Side-chain preferences of a minibinder against ribosomal protein uS11

The surface covered by the binder consisted of several β-strands and their flanking loops and helices, and it mixed hydrophobic patches with polar and basic side chains. It belonged to uS11, a protein of the small ribosomal subunit, here from bacterial candidate phyla. All structures and outcomes below came from computed predictions, not from measurements.

Target sequence: MADVPEEKPAAPRKGSRKRERKEVRVGIAHVQATFNNTIVTLTDKTGNVVSWASAGSVGFKGSRKSTPFAAQTAAENAARKAMDMGLKQVEVFVKGPGAGREAAIRSLQAVGLEVTAIRDVTPIPHNGCRPPKRRRV

Starting binder sequence: SLAAALEKIQDRLEEAASEALDRLIDLYDEGESPESPIVRSVRSRLNGLMPLVIDNLETVQEAAQAEANQ

Predicted starting complex, target first:
């Protein structure tokens, strides 16, 4: 990061018409919505990150990071970056109980991504179902 | 507090992941091949950072909840 980046002046499609800018057209949107924050990560089908954003990375601080609006903003930011790289379609994998889960998903759609499926992948705590104390053995 | 300390770690992890993503985007805008060593290296770094960002977020939530229960 020592150099000043030189931005290529070509229109977004001309210099990269080597067709490599279409490297991710279909991917996965990972929405992690905790009580304190929301992170949206867009990957290809193999799990390589194409873009991401969080409530914090888009400028929200403290308790505002837990709001649906912060989640909406994070999802919008991540989606716009991914669409610049050619992303058109995602399956959404949503995890966590945070207030921003639906707002993030709606925002992905509103920016222009086609959502083909929505899957709740919140882990059922394998060890969180500790052997229960006997309750009426 | 432990939750405040973990929030600082979260900020640093997100900053690093933001820098990695920005670099990856710049490389693609410059027309670098996805197979080039530099793109593969930056992608590998970003792929390695995102699980840490996500896992630490859960740890922040757990610490904050534990403090609220005191």
């Amino acid at each position: 990061m020592a150099d000043v980046p030189e931005e290529k002046p070509a229109a977004p499609r001309k210099g990269s018409r080597k067709r490599e800018r279409k490297e991710v057209r279909v991917g996965i949107a990972h929405v992690q919505a905790t009580f304190n924050n929301t992170i949206v990560t867009l990957t290809d089908k193999t799990g390589n990150v194409v873009s991401w954003a969080s409530a914090g990375s888009v400028g929200f601080k403290g308790s505002r990071k837990s709001t649906p609006f912060a989640a909406q903003t994070a999802a919008e930011n991540a989606a716009r970056k991914a669409m610049d790289m050619g992303l058109k379609q995602v399956e959404v994998f949503v995890k966590g109980p945070g207030a921003g889960r639906e707002a993030a998903i709606r925002s992905l759609q509103a920016v222009g991504l086609e959502v083909t499926a929505i899957r709740d992948v919140t882990p059922i705590p394998h060890n969180g179902c500790r052997p229960p104390k006997r309750r009426r053995v | 507090s432990l939750a405040a300390a973990l929030e600082k770690i979260q900020d640093r992890l997100e900053e690093a992941a933001s820098e990695a993503l920005d670099r990856l985007i710049d490389l693609y805008d410059e027309g670098e091949s996805p197979e080039s060593p530099i793109v593969r290296s930056v992608r590998s770094r970003l792929n390695g950072l995102m699980p840490l960002v996500i896992d630490n977020l859960e740890t922040v939530q757990e610490a904050a909840q534990a403090e609220a229960n005191q």

The 70-residue binder laid two helices across this surface. Each candidate was made from the best design so far and compared with it.

1. The first candidate combined A5E and Q61E. Ala5, in the binder's first helix, had no lasting target contact, while Gln61, in the second, lay against target Thr34 and Phe35 and hydrogen-bonded to the Phe35 backbone. The pair was flagged as a predicted affinity gain and carried forward. Glu61 kept these contacts and added a hydrogen bond to Thr34, whereas Glu5 remained unengaged. That bond may explain the gain, although neither change was tested alone.

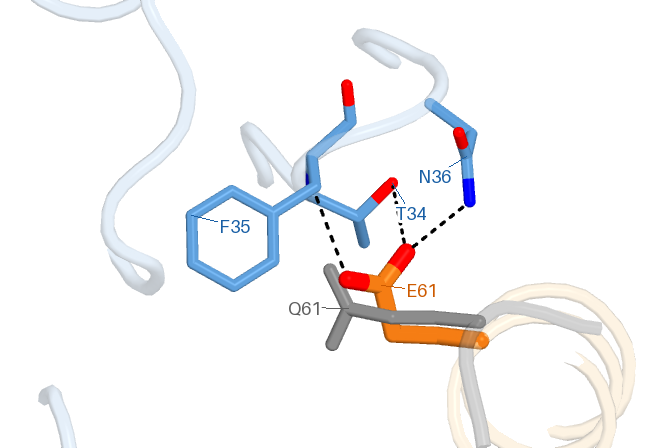
Q61E beside target Thr34, Phe35 and Asn36, with the old side chain gray, the new one orange and target residues blue. Only one of the repeated predictions is pictured each time, with dashes for its possible hydrogen bonds; the text goes by what most predictions agree on, which may be fewer bonds.

2. N47F replaced a second-helix asparagine that hydrogen-bonded to target Asn48 and the backbone of Val49. This binder was predicted to bind far more loosely and was set aside. Phe47 rested on target Gly47, and elsewhere binder Tyr28 gained contact with target Arg21 while binder Arg43 lost contact with Asn48. The new packing probably could not repay the lost hydrogen bonds.

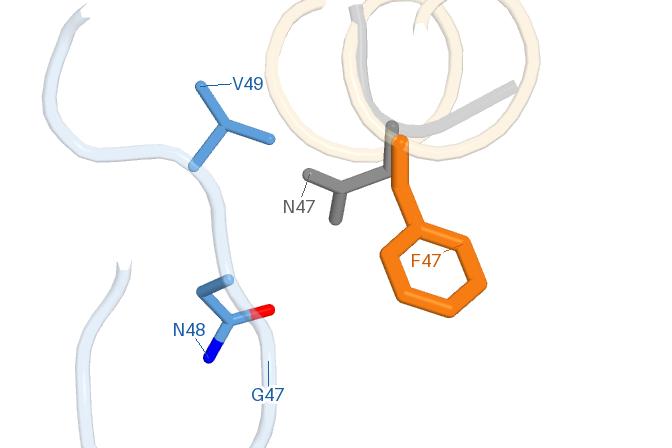
N47F beside target Gly47, Asn48 and Val49.

3. M50D and E61V both altered the second helix, where Met50 lay against target Val49 and Trp52, and Glu61 bonded to target Thr34 and Phe35. With these changes, the complex was expected to be far less stable, and neither was kept. The binder could not be placed reliably. A charge on a hydrophobic patch, the loss of Glu61's hydrogen bonds, or both may have been responsible.

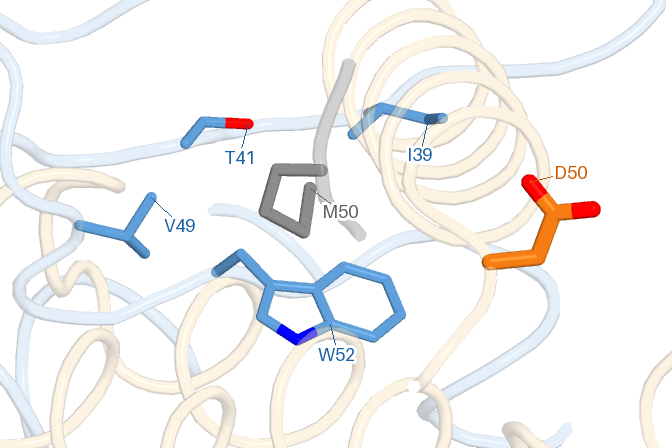
M50D, laid onto the earlier design's pose, with target Ile39, Thr41, Val49 and Trp52.

4. D55A removed a second-helix carboxylate that had no regular partner on the target. The prediction indicated little effect on affinity, and Asp55 stayed. Alanine found no partner either, suggesting that this position contributed little to the interface.

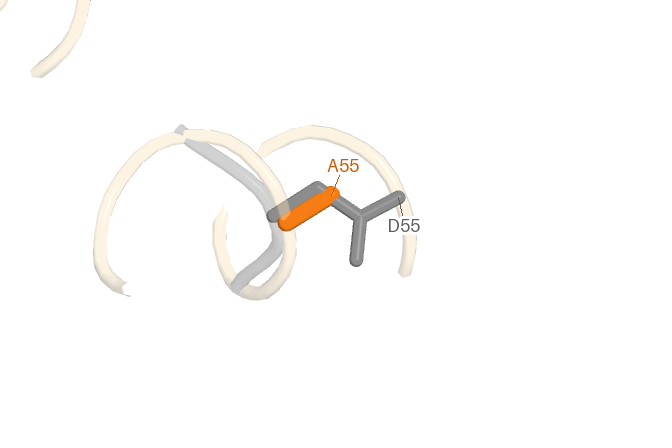
D55A, with no target residue close enough to be drawn.

5. E14Q and L21D came together in the first helix. Glu14 lay against target Trp52 and hydrogen-bonded to Ser54, while Leu21 covered target Ser51 and Trp52. Modelled binding was far looser, and the pair was dropped. No dependable arrangement of the complex emerged. Exchanging a hydrophobic leucine for a short, charged side chain seemed the harsher change, but its effect could not be separated from that of E14Q.

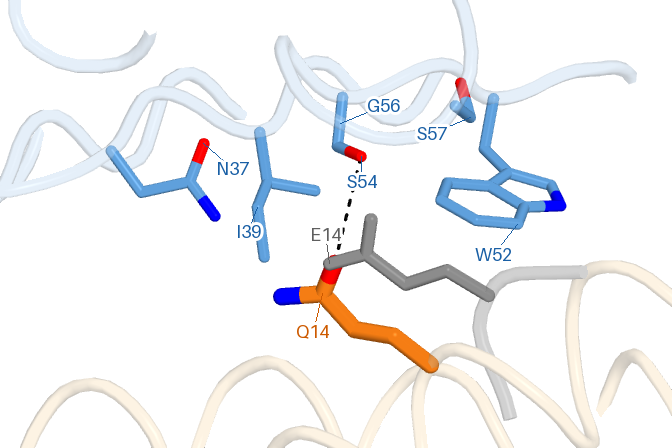
E14Q beside target Asn37, Ile39, Trp52, Ser54, Gly56 and Ser57.

6. P34Q changed a binder loop residue with no lasting target contact, and M50L replaced the methionine lying on target Val49 and Trp52. Given both changes, the complex was predicted to be less stable, so neither was retained. Gln34 remained unengaged, while Leu50 kept the methionine's partners and also reached target Thr41. These contacts did not explain the loss; branched leucine may have fitted less comfortably, or the loop may have needed proline's rigidity.

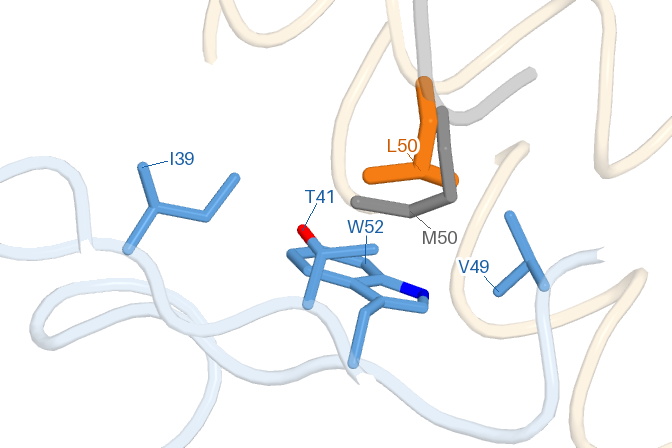
M50L beside target Ile39, Thr41, Val49 and Trp52.

7. G31R replaced a glycine in the binder's loop that only grazed target Lys18. The change was flagged as a large predicted affinity loss and was discarded. The binder's placement became uncertain, leaving no new contacts to interpret. Glycine may have permitted a turn that arginine disfavored, or the added positive charge may have repelled this basic stretch of the target.

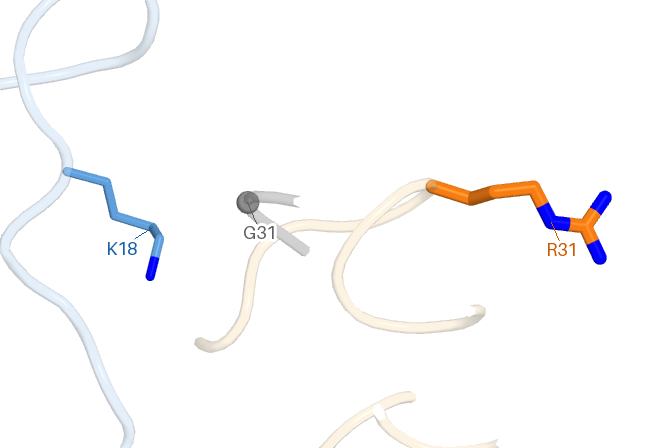
G31R, laid onto the earlier design's pose, with target Lys18.

8. N47L put leucine in place of the asparagine that bonded to target Asn48 and the Val49 backbone. The resulting binder was computed to hold the target far more loosely, and Asn47 stayed. Leu47 merely brushed target Gly47 and Asn48. Since leucine is much nearer to asparagine in size than phenylalanine is, the two results together pointed to lost hydrogen bonding more than to excess bulk.

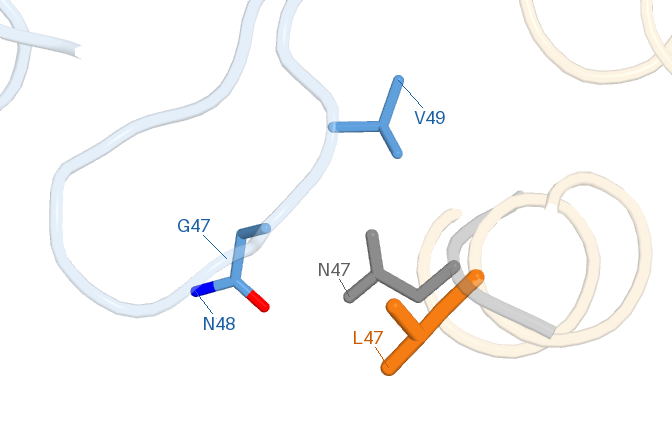
N47L beside target Gly47, Asn48 and Val49.

9. I54Y enlarged a second-helix residue that rested against target Gln32. With tyrosine there, the complex was expected to be far less stable, and the change was rejected. Tyr54 still met Gln32, reached target Ile39 and hydrogen-bonded to target Thr41. The added contacts did not account for the outcome, though fitting the long ring against the strands may have strained the surrounding interface.

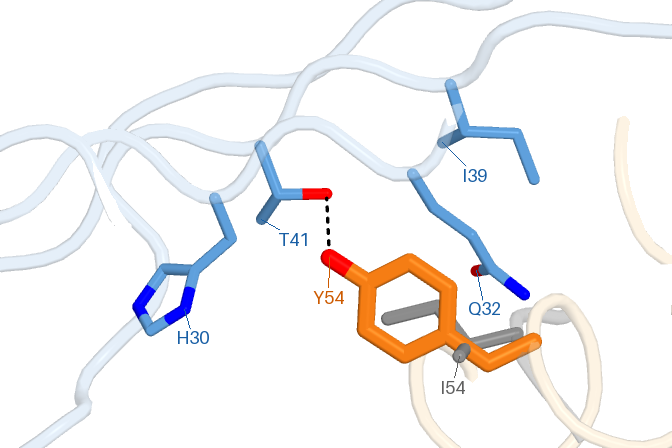
I54Y beside target His30, Gln32, Ile39 and Thr41.

10. L57A shortened a second-helix leucine that lay against target Thr34, Asn37 and Ile39. The prediction signalled an affinity gain, and this became the best design so far. Ala57 only skimmed target Gln32, Asn37 and Ile39. However, binder Met50 now reached target Thr41, and a backbone hydrogen bond joined binder Ile54 to Gln32, although binder Ile25 lost contact with target Lys81. The smaller side chain probably let the second helix settle better onto the strands.

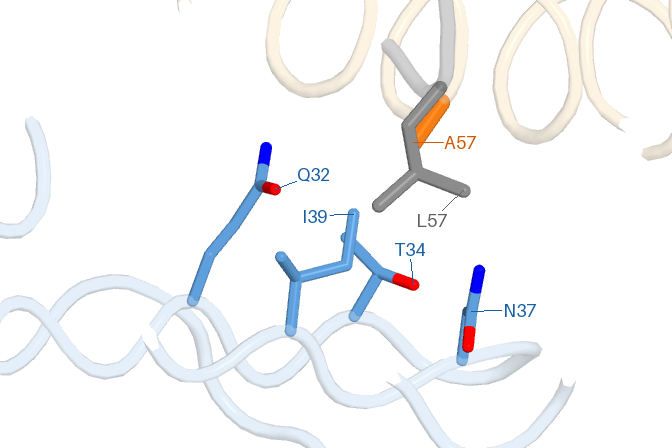
L57A beside target Gln32, Thr34, Asn37 and Ile39.

11. R43N replaced a second-helix arginine that leaned on target Asn48. This binder was predicted to bind about as tightly as the best design so far and was not adopted. Asn43 hydrogen-bonded to the backbone of target Val49, while binder Glu61 lost its bond to target Thr34. The gains and losses may have cancelled.

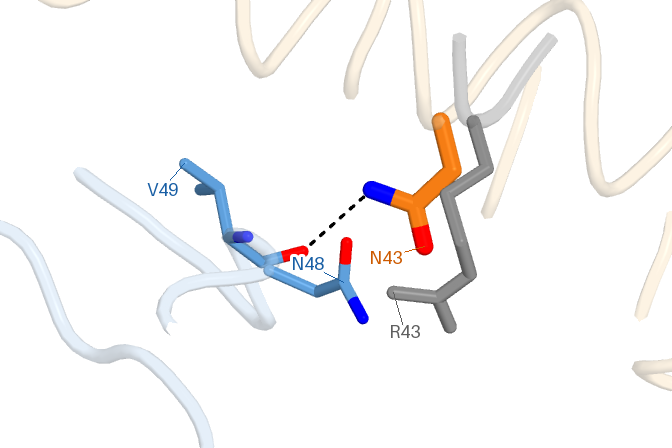
R43N beside target Asn48 and Val49.

12. S18G removed a first-helix side chain in glancing contact with target Trp52 and Ser57. With glycine in place, the modelled complex was about as stable as before, and Ser18 was retained. Gly18 kept only a faint contact with Trp52, so the serine hydroxyl had apparently contributed little.

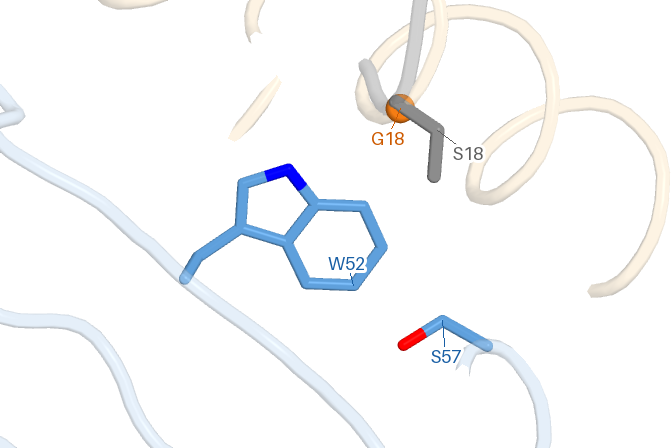
S18G beside target Trp52 and Ser57.

13. E58W replaced a second-helix glutamate that hydrogen-bonded to target Gln32 and formed a salt bridge with target Lys95. It registered as a predicted affinity gain and was carried forward. Trp58 also bonded to Gln32, and it spread over target Thr34, Lys95 and Gly96. Binder Glu61 gained a hydrogen bond to target Asn36 and lost the one to Thr34, and the backbone bond between binder Ile54 and Gln32 disappeared. The indole's broad packing, combined with its ability to donate a hydrogen bond, probably outweighed the salt bridge.

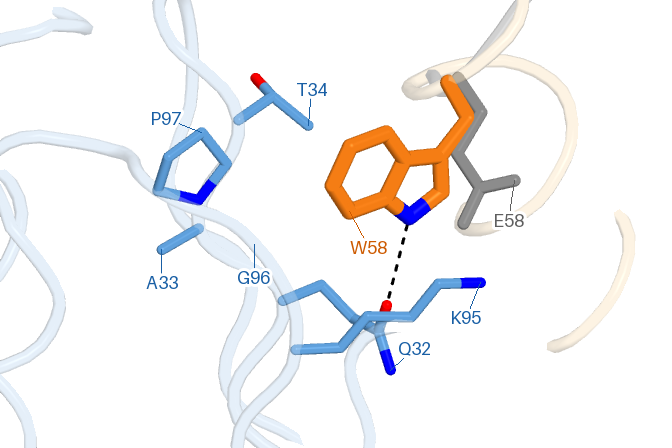
E58W beside target Gln32, Ala33, Thr34, Lys95, Gly96 and Pro97.

14. S33D and S41A changed serines in the binder's loop and second helix, neither in sustained contact with the target. Computed binding was essentially unchanged, and the pair was not kept. Asp33 and Ala41 were likewise unengaged, as might be expected of positions outside the interface.

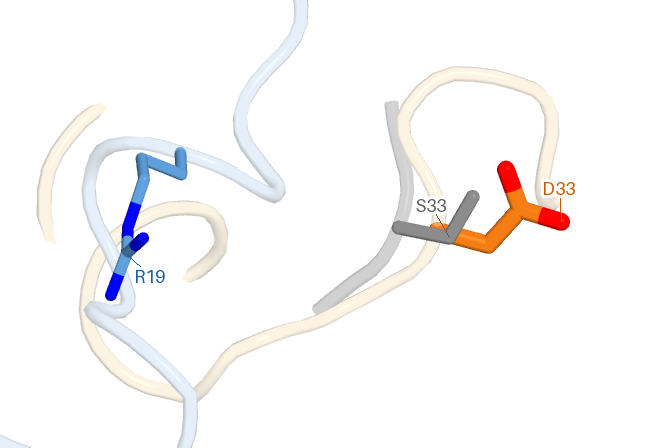
S33D with target Arg19.

15. Y28L replaced a tyrosine late in the first helix that rested on target Met85. Assuming this change, the complex was expected to remain about as stable, and Tyr28 stayed. Leu28 made only light contact with target Glu23 and Met85, while binder Arg43 left target Asn48 for a salt bridge with Glu23. Either the ring's packing mattered little or the new bridge compensated for it.

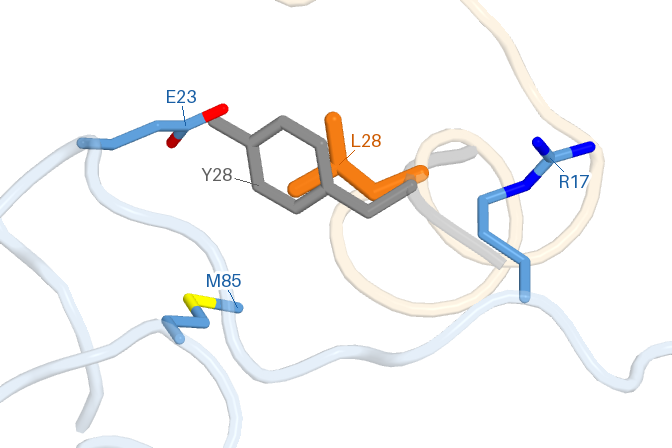
Y28L beside target Arg17, Glu23 and Met85.

16. S18D put a negative charge in place of the serine that grazed target Trp52 and Ser57. The prediction marked it as roughly neutral for affinity, and it was not taken up. Asp18 lightly touched target Trp52 and Lys81 without forming a salt bridge. Together with the glycine variant, this suggested a tolerant position at the margin of the interface.

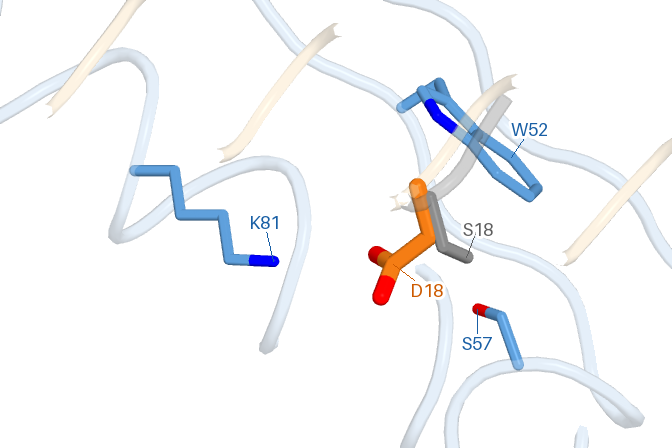
S18D beside target Trp52, Ser57 and Lys81.

The best design overall was candidate 13, which carried A5E, L57A, E58W and Q61E. It was predicted to bind far better than the starting design, and its interface was modelled with confidence.

Final binder sequence: SLAAELEKIQDRLEEAASEALDRLIDLYDEGESPESPIVRSVRSRLNGLMPLVIDNAWTVEEAAQAEANQ

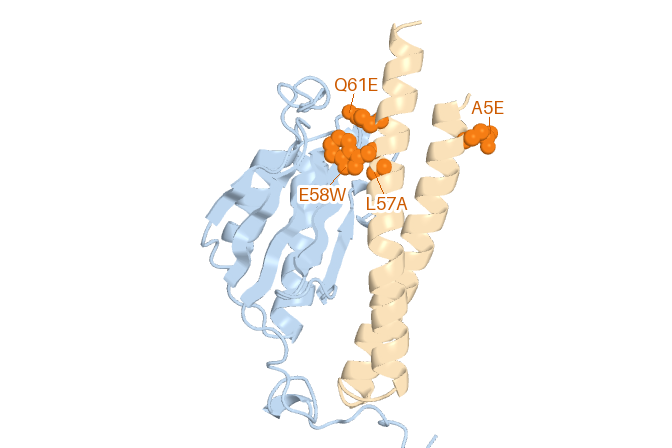
The whole final complex, with the target pale blue, the binder pale orange and the side chains that differ from the start as orange spheres.

Taken together, the predictions favored a first helix that covered target Trp52 with Glu14, a small Ala17 and a hydrophobic Leu21, flanked by salt bridges from binder Glu7 and Asp29 to target Lys65 and Arg17. On the second helix, they favored hydrogen-bonding Asn47 opposite target Asn48 and Val49, flexible, nonpolar Met50 over Val49 and Trp52, and compact Ile54 against target Gln32. Further along, the preferred binder had a small residue at 57, a tryptophan at 58 that could both pack and hydrogen-bond, and a hydrogen-bond acceptor at 61 facing target Phe35 and Asn36.

The clearest things to avoid, each tested alone, were hydrophobic replacements for binder Asn47, tyrosine at 54 and arginine in place of Gly31. Aspartate at 21 or 50, and leucine at 50, were also disfavored, though only in combination with other changes. Binder positions 18, 28, 33, 41, 43 and 55 tolerated the changes tried. Predicted affinity seemed to depend more on how well each side chain suited its patch of the target than on how much of the target it touched.